# Mutating an antibody Fv against a chitinase

Target, a chitinase from Mesangiospermae: MTGQWTPNGNDLVASDATVSFKTAFWFWMTPQSPKPSCHAVITGQWTPSADDQAAGRVPGYGEITNIINGGVECGHGADDKVADRIGFYKRYCDMLGVSYGDNLDCYNQRPYPPS

Starting Fv, with each chain numbered sequentially: VH: DVQLQESGPSLVKPSQTLSLTCSVTGDSITSGYWSWIRKFPGNRLEYMGYVSSSGKTYYNPSLKSRISITRDTSKNQYYLDLNSVTTEDTATYYCANTPGFYWGQGTLVTVSA VL: DIVLTQSPATLSVTPGNSVSLSCRASQSVVEMLHWYQQKSHESPRLLIKYADELESGIPSRFRGRGRGTRFRLSINSVETEDFGMYFCQQTFSNLKTFGGGTKLEIK

The predicted pose of the binder on its target:
């Protein structure tokens, strides 16, 4: 993969809203082992593995945070970035008229290891 | 537009169960959070609990042993039961919804022997 | 439980002057904080939702601000119909607590 294809997306993303949307959608839909896709987590299609269970990873928005940026935000207790993500999530749920579900933070979830 | 209306008795004797109905029109109670809230004499508001769009309930821990919130989606109504009331439960009771932020008119319930 | 502390408890103001009401949360509620006005014998009236969004039909002299633990409601040029109780509520947690209220009264 070249930086121009996807990681060079800063220039492509800044110049084309369609490319920006497709890049974000691809990330959301694509599992990256050992991480499930965000889509599988939010739709209830993900079953935690033995490693996930030992790590405290459970279905819910908190696992989505762990997938996205867990190394920075998860596993060290209360975190302001995690709270901010939960605030945005709740606003979107309110707009859509859907419930928030359970397990909204990752305060006690172990991050995924780097590769 | 969405309207909520409380109904039920205005006088309840101590040790009895306070039972109220919220009738909802203009939207389905299968969307959003459907709450009971009360205002005590002295202008203190207390959040009592909710029933969610999926039927899941949450109760204020201070009331958990005495409170039940249920719903009937076919009637588009949800209910409050508060057991073993005392005079300290005298308040104006409201039903309310989020994220719409709709409130009923409120109903005063007096608990008195 | 997230405790909301409103101050002052009572605020006396001459119509035409401006005021600011405070709501402080014991832990972050992000922007999930809402402001209500309640007059005697009425249901609470939503003024501001999500910290700073003015509710439709509410005069623009009302303005909300804040994020996290510190929130304020401002009323520019208070009018006689503005007197009454003001409450904040957070909806970040399942226990959607209210503040103790600020009574706005004529000086």
């Amino acid at each position: 993969m070249t930086g121009q294809w996807t990681p060079n997306g800063n220039d492509l993303v800044a110049s084309d809203a369609t490319v920006s949307f497709k890049t974000a959608f691809w990330f959301w839909m694509t599992p990256q082992s050992p991480k499930p896709s965000c889509h599988a987590v939010i739709t209830g299609q993900w079953t935690p593995s033995a490693d996930d269970q030992a790590a405290g990873r459970v279905p819910g928005y908190g696992e989505i945070t762990n997938i996205i940026n867990g190394g920075v935000e998860c596993g060290h207790g209360a975190d302001d970035k995690v709270a901010d993500r939960i605030g945005f999530y709740k606003r979107y749920c309110d707009m859509l008229g859907v419930s928030y579900g359970d397990n909204l933070d990752c305060y006690n979830q172990r991050p995924y290891p780097p590769s | 537009d969405v309207q909520l209306q409380e109904s039920g008795p205005s006088l309840v004797k101590p040790s009895q169960t306070l039972s109220l109905t919220c009738s909802v029109t203009g939207d389905s109670i299968t969307s959003g959070y459907w709450s009971w809230i009360r205002k005590f004499p002295g202008n203190r508001l207390e959040y009592m609990g909710y029933v969610s769009s999926s039927g899941k309930t949450y109760y204020n821990p201070s009331l958990k042993s005495r409170i039940s919130i249920t719903r009937d989606t076919s009637k588009n109504q949800y209910y409050l039961d508060l057991n073993s009331v005392t005079t300290e439960d005298t308040a104006t009771y409201y039903c309310a919804n989020t994220p719409g932020f709709y409130w009923g008119q409120g109903t005063l319930v007096t608990v008195s022997a | 439980d997230i405790v909301l502390t409103q101050s002052p408890a009572t605020l006396s103001v001459t119509p035409g002057n401006s005021v600011s009401l405070s709501c402080r949360a014991s832990q972050s509620v992000v922007e999930m904080l809402h402001w209500y006005q309640q007059k005697s014998h009425e249901s609470p009236r939503l003024l501001i939702k999500y910290a700073d969004e003015l509710e439709s039909g509410i005069p623009s002299r009302f303005r909300g601000r804040g994020r996290g633990t510190r929130f304020r409601l401002s009323i520019n040029s208070v009018e006689t119909e503005d007197f009454g109780m003001y409450f904040c509520q957070q909806t970040f947690s399942n226990l959607k607590t209210f503040g103790g209220g600020t009574k706005l009264e004529i000086k």

All structures and binding effects here were computed rather than measured, and they may be mistaken.

## Round 1: heavy S53W

Heavy S53W was predicted to diminish binding sharply. The serine, in CDR-H2, had only grazed target S99, and with tryptophan there the complex could not be modelled reliably. A light contact need not mean spare room, and the indole may have been too bulky to fit beside this target loop.

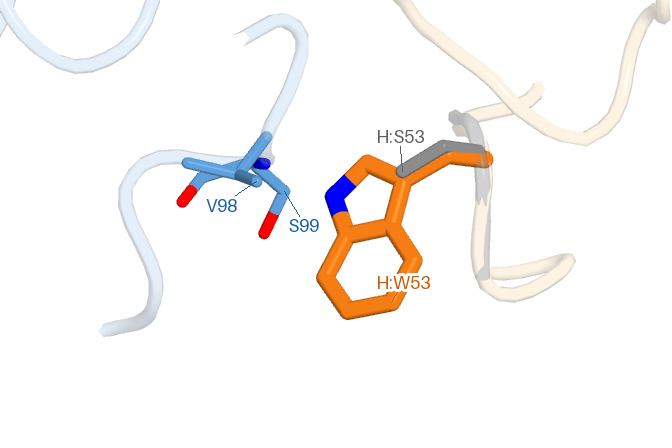
Heavy S53W overlaid on the baseline pose near target V98 and S99, with the old side chain gray, the new one orange and the target's residues blue. Throughout, dashed lines are the polar contacts of just the one model drawn; the description keeps to bonds found in a majority of the models.

## Round 2: light Y50E

Light Y50E gave a large predicted loss. In CDR-L2, the tyrosine had packed against target R91 and D94 and hydrogen-bonded to D94, whereas the mutant had no dependable pose. Glutamate might seem a good partner for R91, but it removed the ring and probably brought a negative charge close to D94.

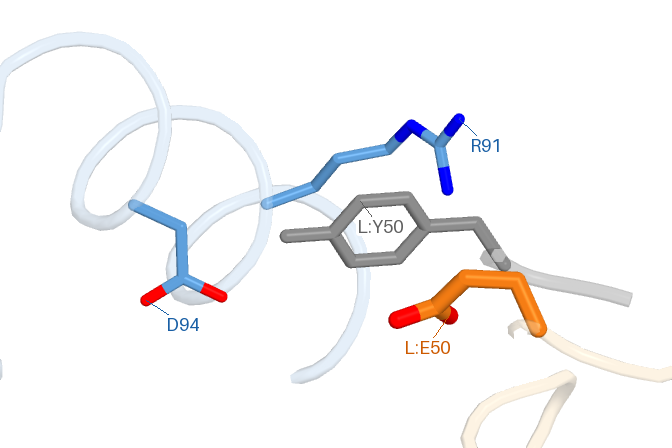
Light Y50E with target R91 and D94.

## Round 3: heavy S53K

Heavy S53K was far inferior to the baseline by the score. Serine's faint contact with target S99 again gave way to an uncertain placement of the antibody. Lysine is flexible and charged, quite unlike tryptophan, so the size they both add was the simplest explanation.

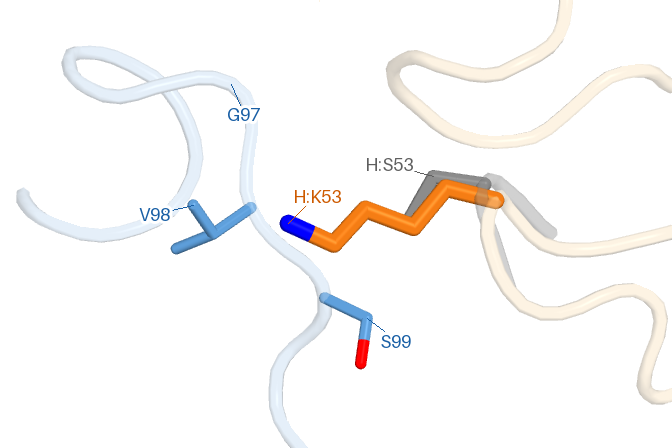
Heavy S53K overlaid on the baseline pose beside target G97, V98 and S99.

## Round 4: light E31Q + M32R

Light E31Q + M32R was expected to hurt binding badly. Both residues lie in CDR-L1, where E31 had packed and formed a salt bridge with target R91, and M32 had lain against target K90 and R91. No trustworthy pose emerged. Removing an acid and adding a base beside two positive target residues plausibly caused repulsion, although this round could not apportion the blame.

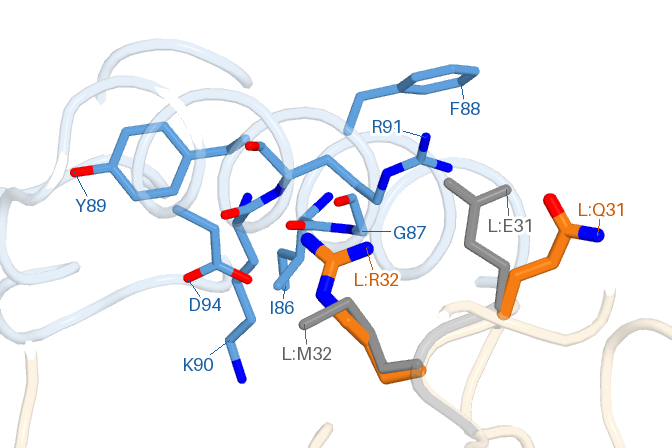
Light E31Q + M32R overlaid on the baseline pose along target I86 to R91 and D94.

## Round 5: light E31Q + F92L

With light E31Q + F92L, predicted binding was essentially unchanged, and the baseline stayed. Q31 lost the salt bridge and only brushed target R91. In CDR-L3, leucine kept phenylalanine's packing on target I86 and its backbone hydrogen bond to target K90, while light R67, in the framework, gained contact with target F88. That E31Q was tolerated here cast suspicion on M32R in round 4.

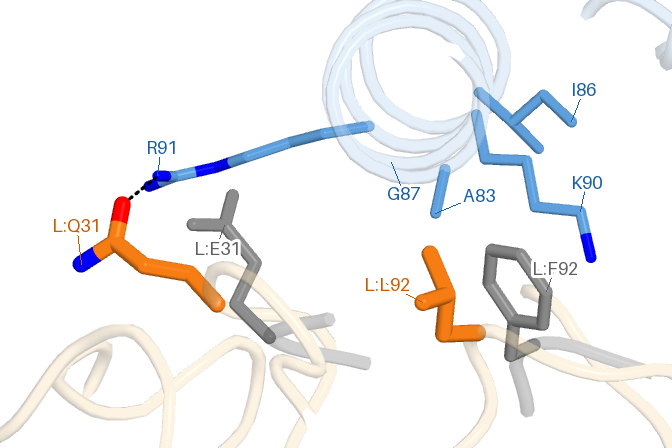
Light E31Q + F92L with target A83, I86, G87, K90 and R91.

## Round 6: light E53D

Light E53D was neither superior nor inferior by the score, and was not adopted. The glutamate in CDR-L2 had formed a salt bridge with target R91, and aspartate formed one too. Apparently the arginine could reach a carboxylate on either length of side chain.

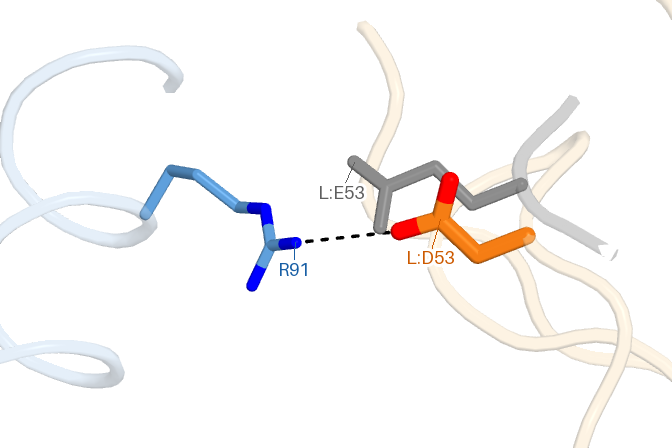
Light E53D with target R91.

## Round 7: heavy G32V + light Y50I

Heavy G32V + light Y50I made a much poorer predicted binder, with no credible pose. Heavy G32, in CDR-H1, had made no consistent target contact, though replacing a glycine can strain a loop. Isoleucine at light 50 stayed hydrophobic but lacked the flat ring that had lain on target R91 and the hydroxyl suited to target D94. Either mutation could have been responsible.

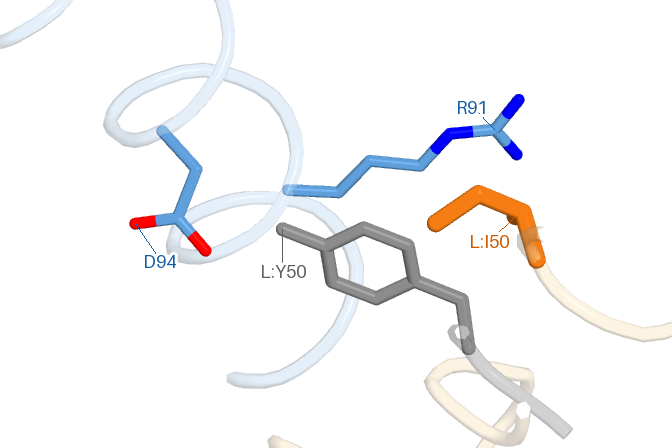
Light Y50I with target R91 and D94.

## Round 8: heavy Y33F + light V30L

A clear predicted loss followed heavy Y33F + light V30L. Heavy Y33, in CDR-H1, had packed on target Y100, and light V30, in CDR-L1, on target A83 and G87. The mutant's pose was too uncertain to read. Phenylalanine gave up a hydroxyl, while leucine pushed more bulk toward a helix surface made of very small residues, and the two effects could not be separated.

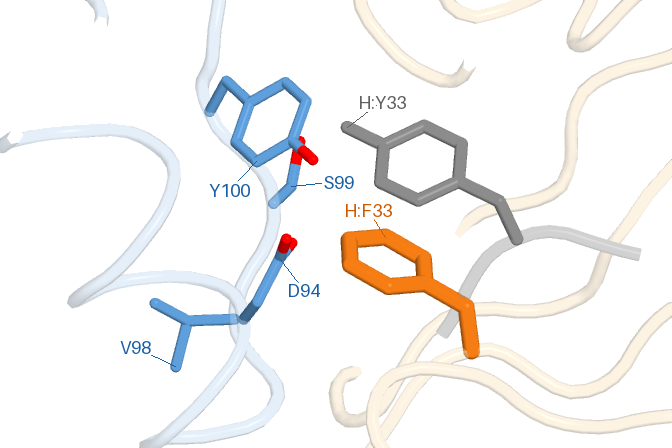
Heavy Y33F with target D94, V98, S99 and Y100.

## Round 9: heavy S53V + light F92L

Heavy S53V + light F92L was predicted to diminish binding greatly. Without a reliable model, neither the heavy chain's touch on target S99 nor the light chain's contacts with target I86 and K90 could be followed. Since F92L had been tolerated in round 5, S53V was the likelier cause. Even valine may have been too large, or serine's hydroxyl may have mattered in a way the contacts did not reveal.

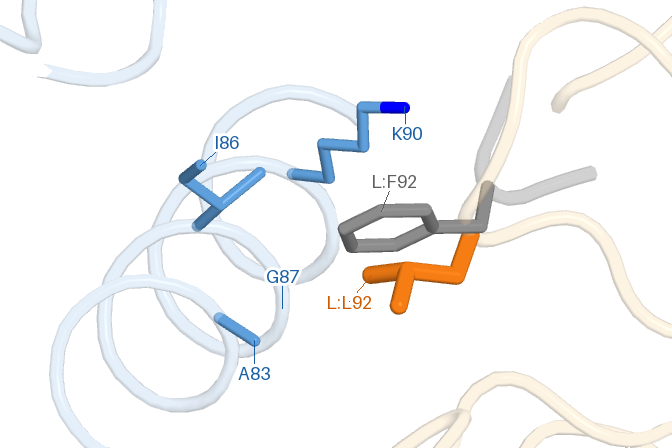
Light F92L with target A83, I86, G87 and K90.

## Round 10: light Y50R

By the score, light Y50R was greatly inferior. Tyrosine's packing and hydrogen bond were replaced by no well-defined interface. Arginine could in principle pair with target D94, but it would also sit next to target R91. With both charges now disfavored, the loss of the tyrosine itself looked like the common cause.

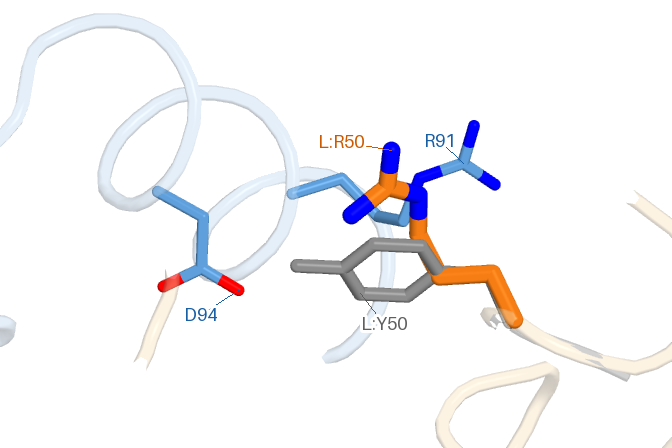
Light Y50R overlaid on the baseline pose beside target R91 and D94.

## Round 11: light Y50D + E53W

Light Y50D + E53W came out as a heavy predicted loss, and the antibody could not be placed with confidence. The pair removed two CDR-L2 partners of target R91 at once, the tyrosine ring and the glutamate's salt bridge. Moving the acid to light 50 and the aromatic to light 53 did not compensate. Given the earlier results at light 50, this said little about tryptophan alone.

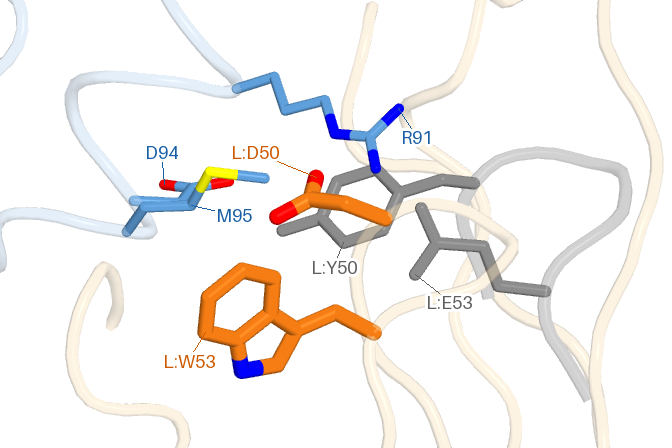
Light Y50D + E53W with target R91, D94 and M95.

## Round 12: light Y50G

Light Y50G was expected to hurt binding severely. Glycine left no side chain to meet target R91 and D94, and no convincing pose was found. Because it added neither bulk nor charge, this was the cleanest sign that the tyrosine contributed something of its own.

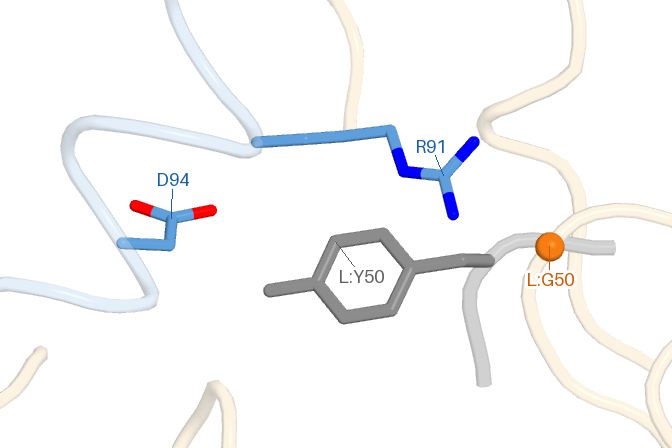
Light Y50G with target R91 and D94.

## Round 13: light V30A

Light V30A was predicted to boost binding greatly, and it became the new baseline. Valine had packed on target A83 and G87, whereas alanine only skimmed A83, D84 and G87. The additional contacts appeared elsewhere: light E31 and M32 both packed on target G87, and heavy Y33 gained a hydrogen bond to target S99.

Glycine leaves a helix backbone exposed, so a partner can approach closely if its own side chains permit. Valine had probably acted as a spacer, and trimming it let the Fv settle in. That reading also fitted the loss with leucine in round 8, although that design carried a second mutation.

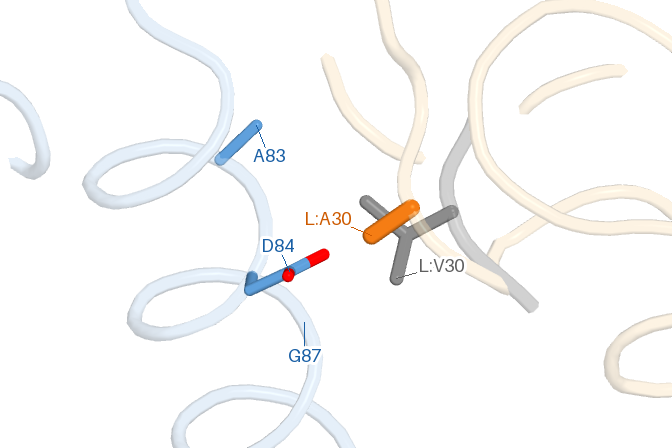
Light V30A with target A83, D84 and G87.

## Round 14: heavy S31R + K56R

Heavy S31R + K56R made no appreciable difference to predicted binding and was not kept. In CDR-H1, S31 had been only just touching target G97, and arginine found no steady partner. In CDR-H2, R56 preserved the lysine's salt bridge with target D102. One mutation thus gave up very little, and the other supplied the same charge as before.

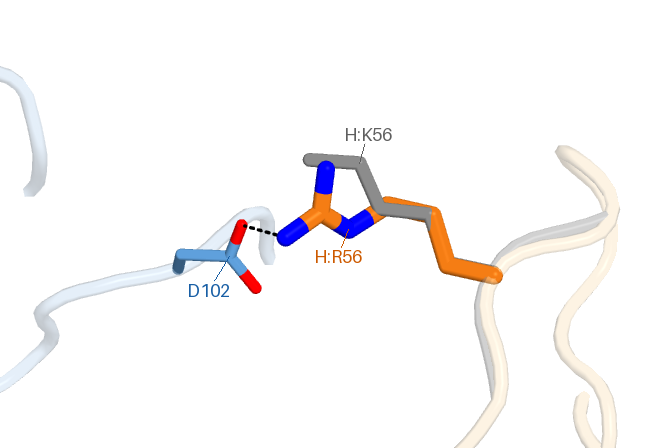
Heavy K56R with target D102.

## Round 15: heavy K56R

On its own, heavy K56R was level with the baseline by the score, so lysine stayed. Both side chains formed the salt bridge with target D102, and the guanidinium offered no evident advantage. The result also suggested that round 14 had not concealed a gain and a loss cancelling each other.

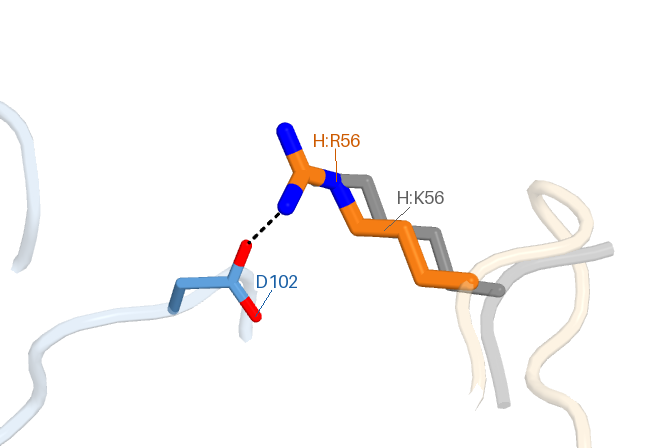
Heavy K56R with target D102.

## Round 16: light Q27I

Light Q27I was expected neither to help nor to hurt, and the baseline stood. This CDR-L1 glutamine had made glancing contacts with target A78 and Y107, of which isoleucine kept only the first. The position probably lay too near the rim of the interface for a hydrophobic side chain to bury much surface.

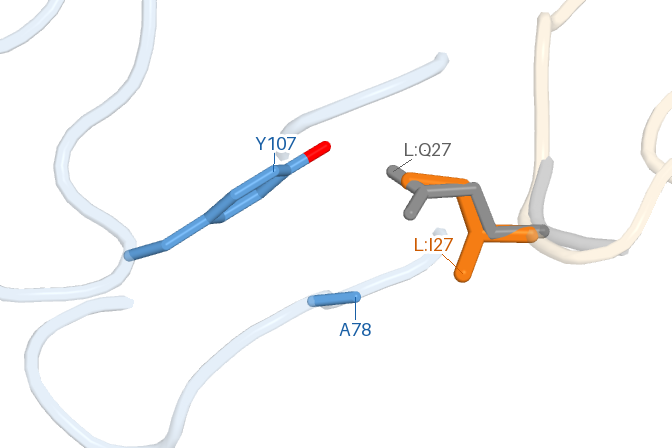
Light Q27I with target A78 and Y107.

## Round 17: light M32S + Y50S

Light M32S + Y50S produced a far poorer predicted binder. In the baseline, M32 had covered target G87, K90 and R91, while Y50 packed on R91 and hydrogen-bonded to target D94. With two serines, the pose became unreliable. Shrinking side chains was evidently no general recipe, since these two had supplied much of the packing around R91, though the cost of M32S alone remained unknown.

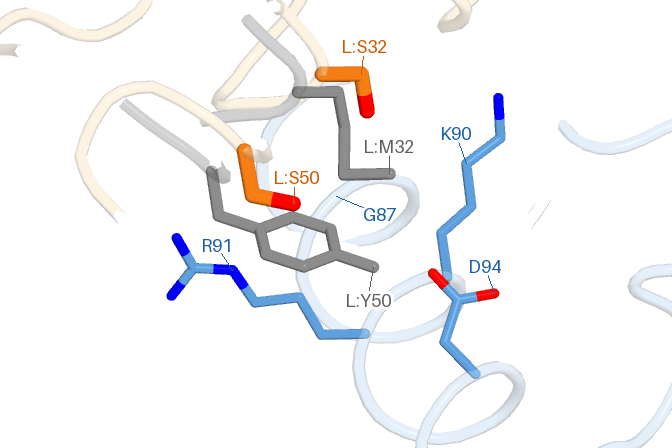
Light M32S + Y50S with target G87, K90, R91 and D94.

## Round 18: light E31Q + F92L

Light E31Q + F92L, this time on the V30A background, gave a clear predicted gain and became the baseline. E31 had packed on target G87 and R91 and formed a salt bridge with R91, yet Q31 made no steady contact. L92 retained phenylalanine's packing on target A83 and I86 and the backbone hydrogen bond to target K90. Light S28 gained packing on target D80.

The contacts did not fully explain the gain, and neither mutation could be credited alone. Since the same pair had been neutral in round 5, its benefit seemed to depend on the fit allowed by light A30.

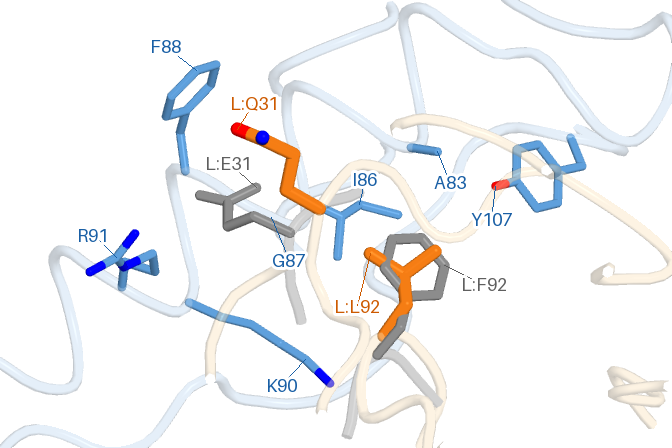
Light E31Q + F92L with target A83, I86, G87, F88, K90, R91 and Y107.

## The final design

The best design carried light V30A + E31Q + F92L and an unchanged heavy chain. It was a far better predicted binder than the start, with an interface modelled at moderate confidence.

Final Fv: VH: DVQLQESGPSLVKPSQTLSLTCSVTGDSITSGYWSWIRKFPGNRLEYMGYVSSSGKTYYNPSLKSRISITRDTSKNQYYLDLNSVTTEDTATYYCANTPGFYWGQGTLVTVSA VL: DIVLTQSPATLSVTPGNSVSLSCRASQSVAQMLHWYQQKSHESPRLLIKYADELESGIPSRFRGRGRGTRFRLSINSVETEDFGMYFCQQTLSNLKTFGGGTKLEIK

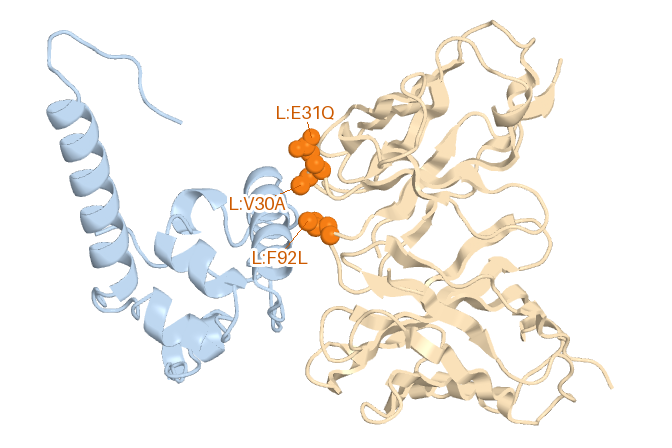
The final complex, with the target pale blue, the binder pale orange and the side chains that differ from the start as orange spheres.

## What this target wants from a binder

The predictions favored a close fit of the light chain against the helical surface from target D80 to D94. Opposite target A83 and G87, they favored a small residue, alanine, at light 30. Around target R91 they favored substantial packing from light M32 and Y50, with an acid of either length at light 53. Leucine at light 92 covered target A83 and I86, and the backbones of light 91 and 92 hydrogen-bonded to target K90. Light R67 paired with target D84, while the salt bridge from light 31 was dispensable.

On the heavy chain, Y33 packed on target Y100 and hydrogen-bonded to its backbone and to target S99, and P99 rested on target D94. Lysine and arginine served equally at heavy 56, although their salt bridge with target D102 was not among the final contacts.

The predictions argued most strongly against replacing light Y50 or enlarging heavy S53. Paired mutations also warned, less directly, against a positive charge at light 32 and more bulk at light 30.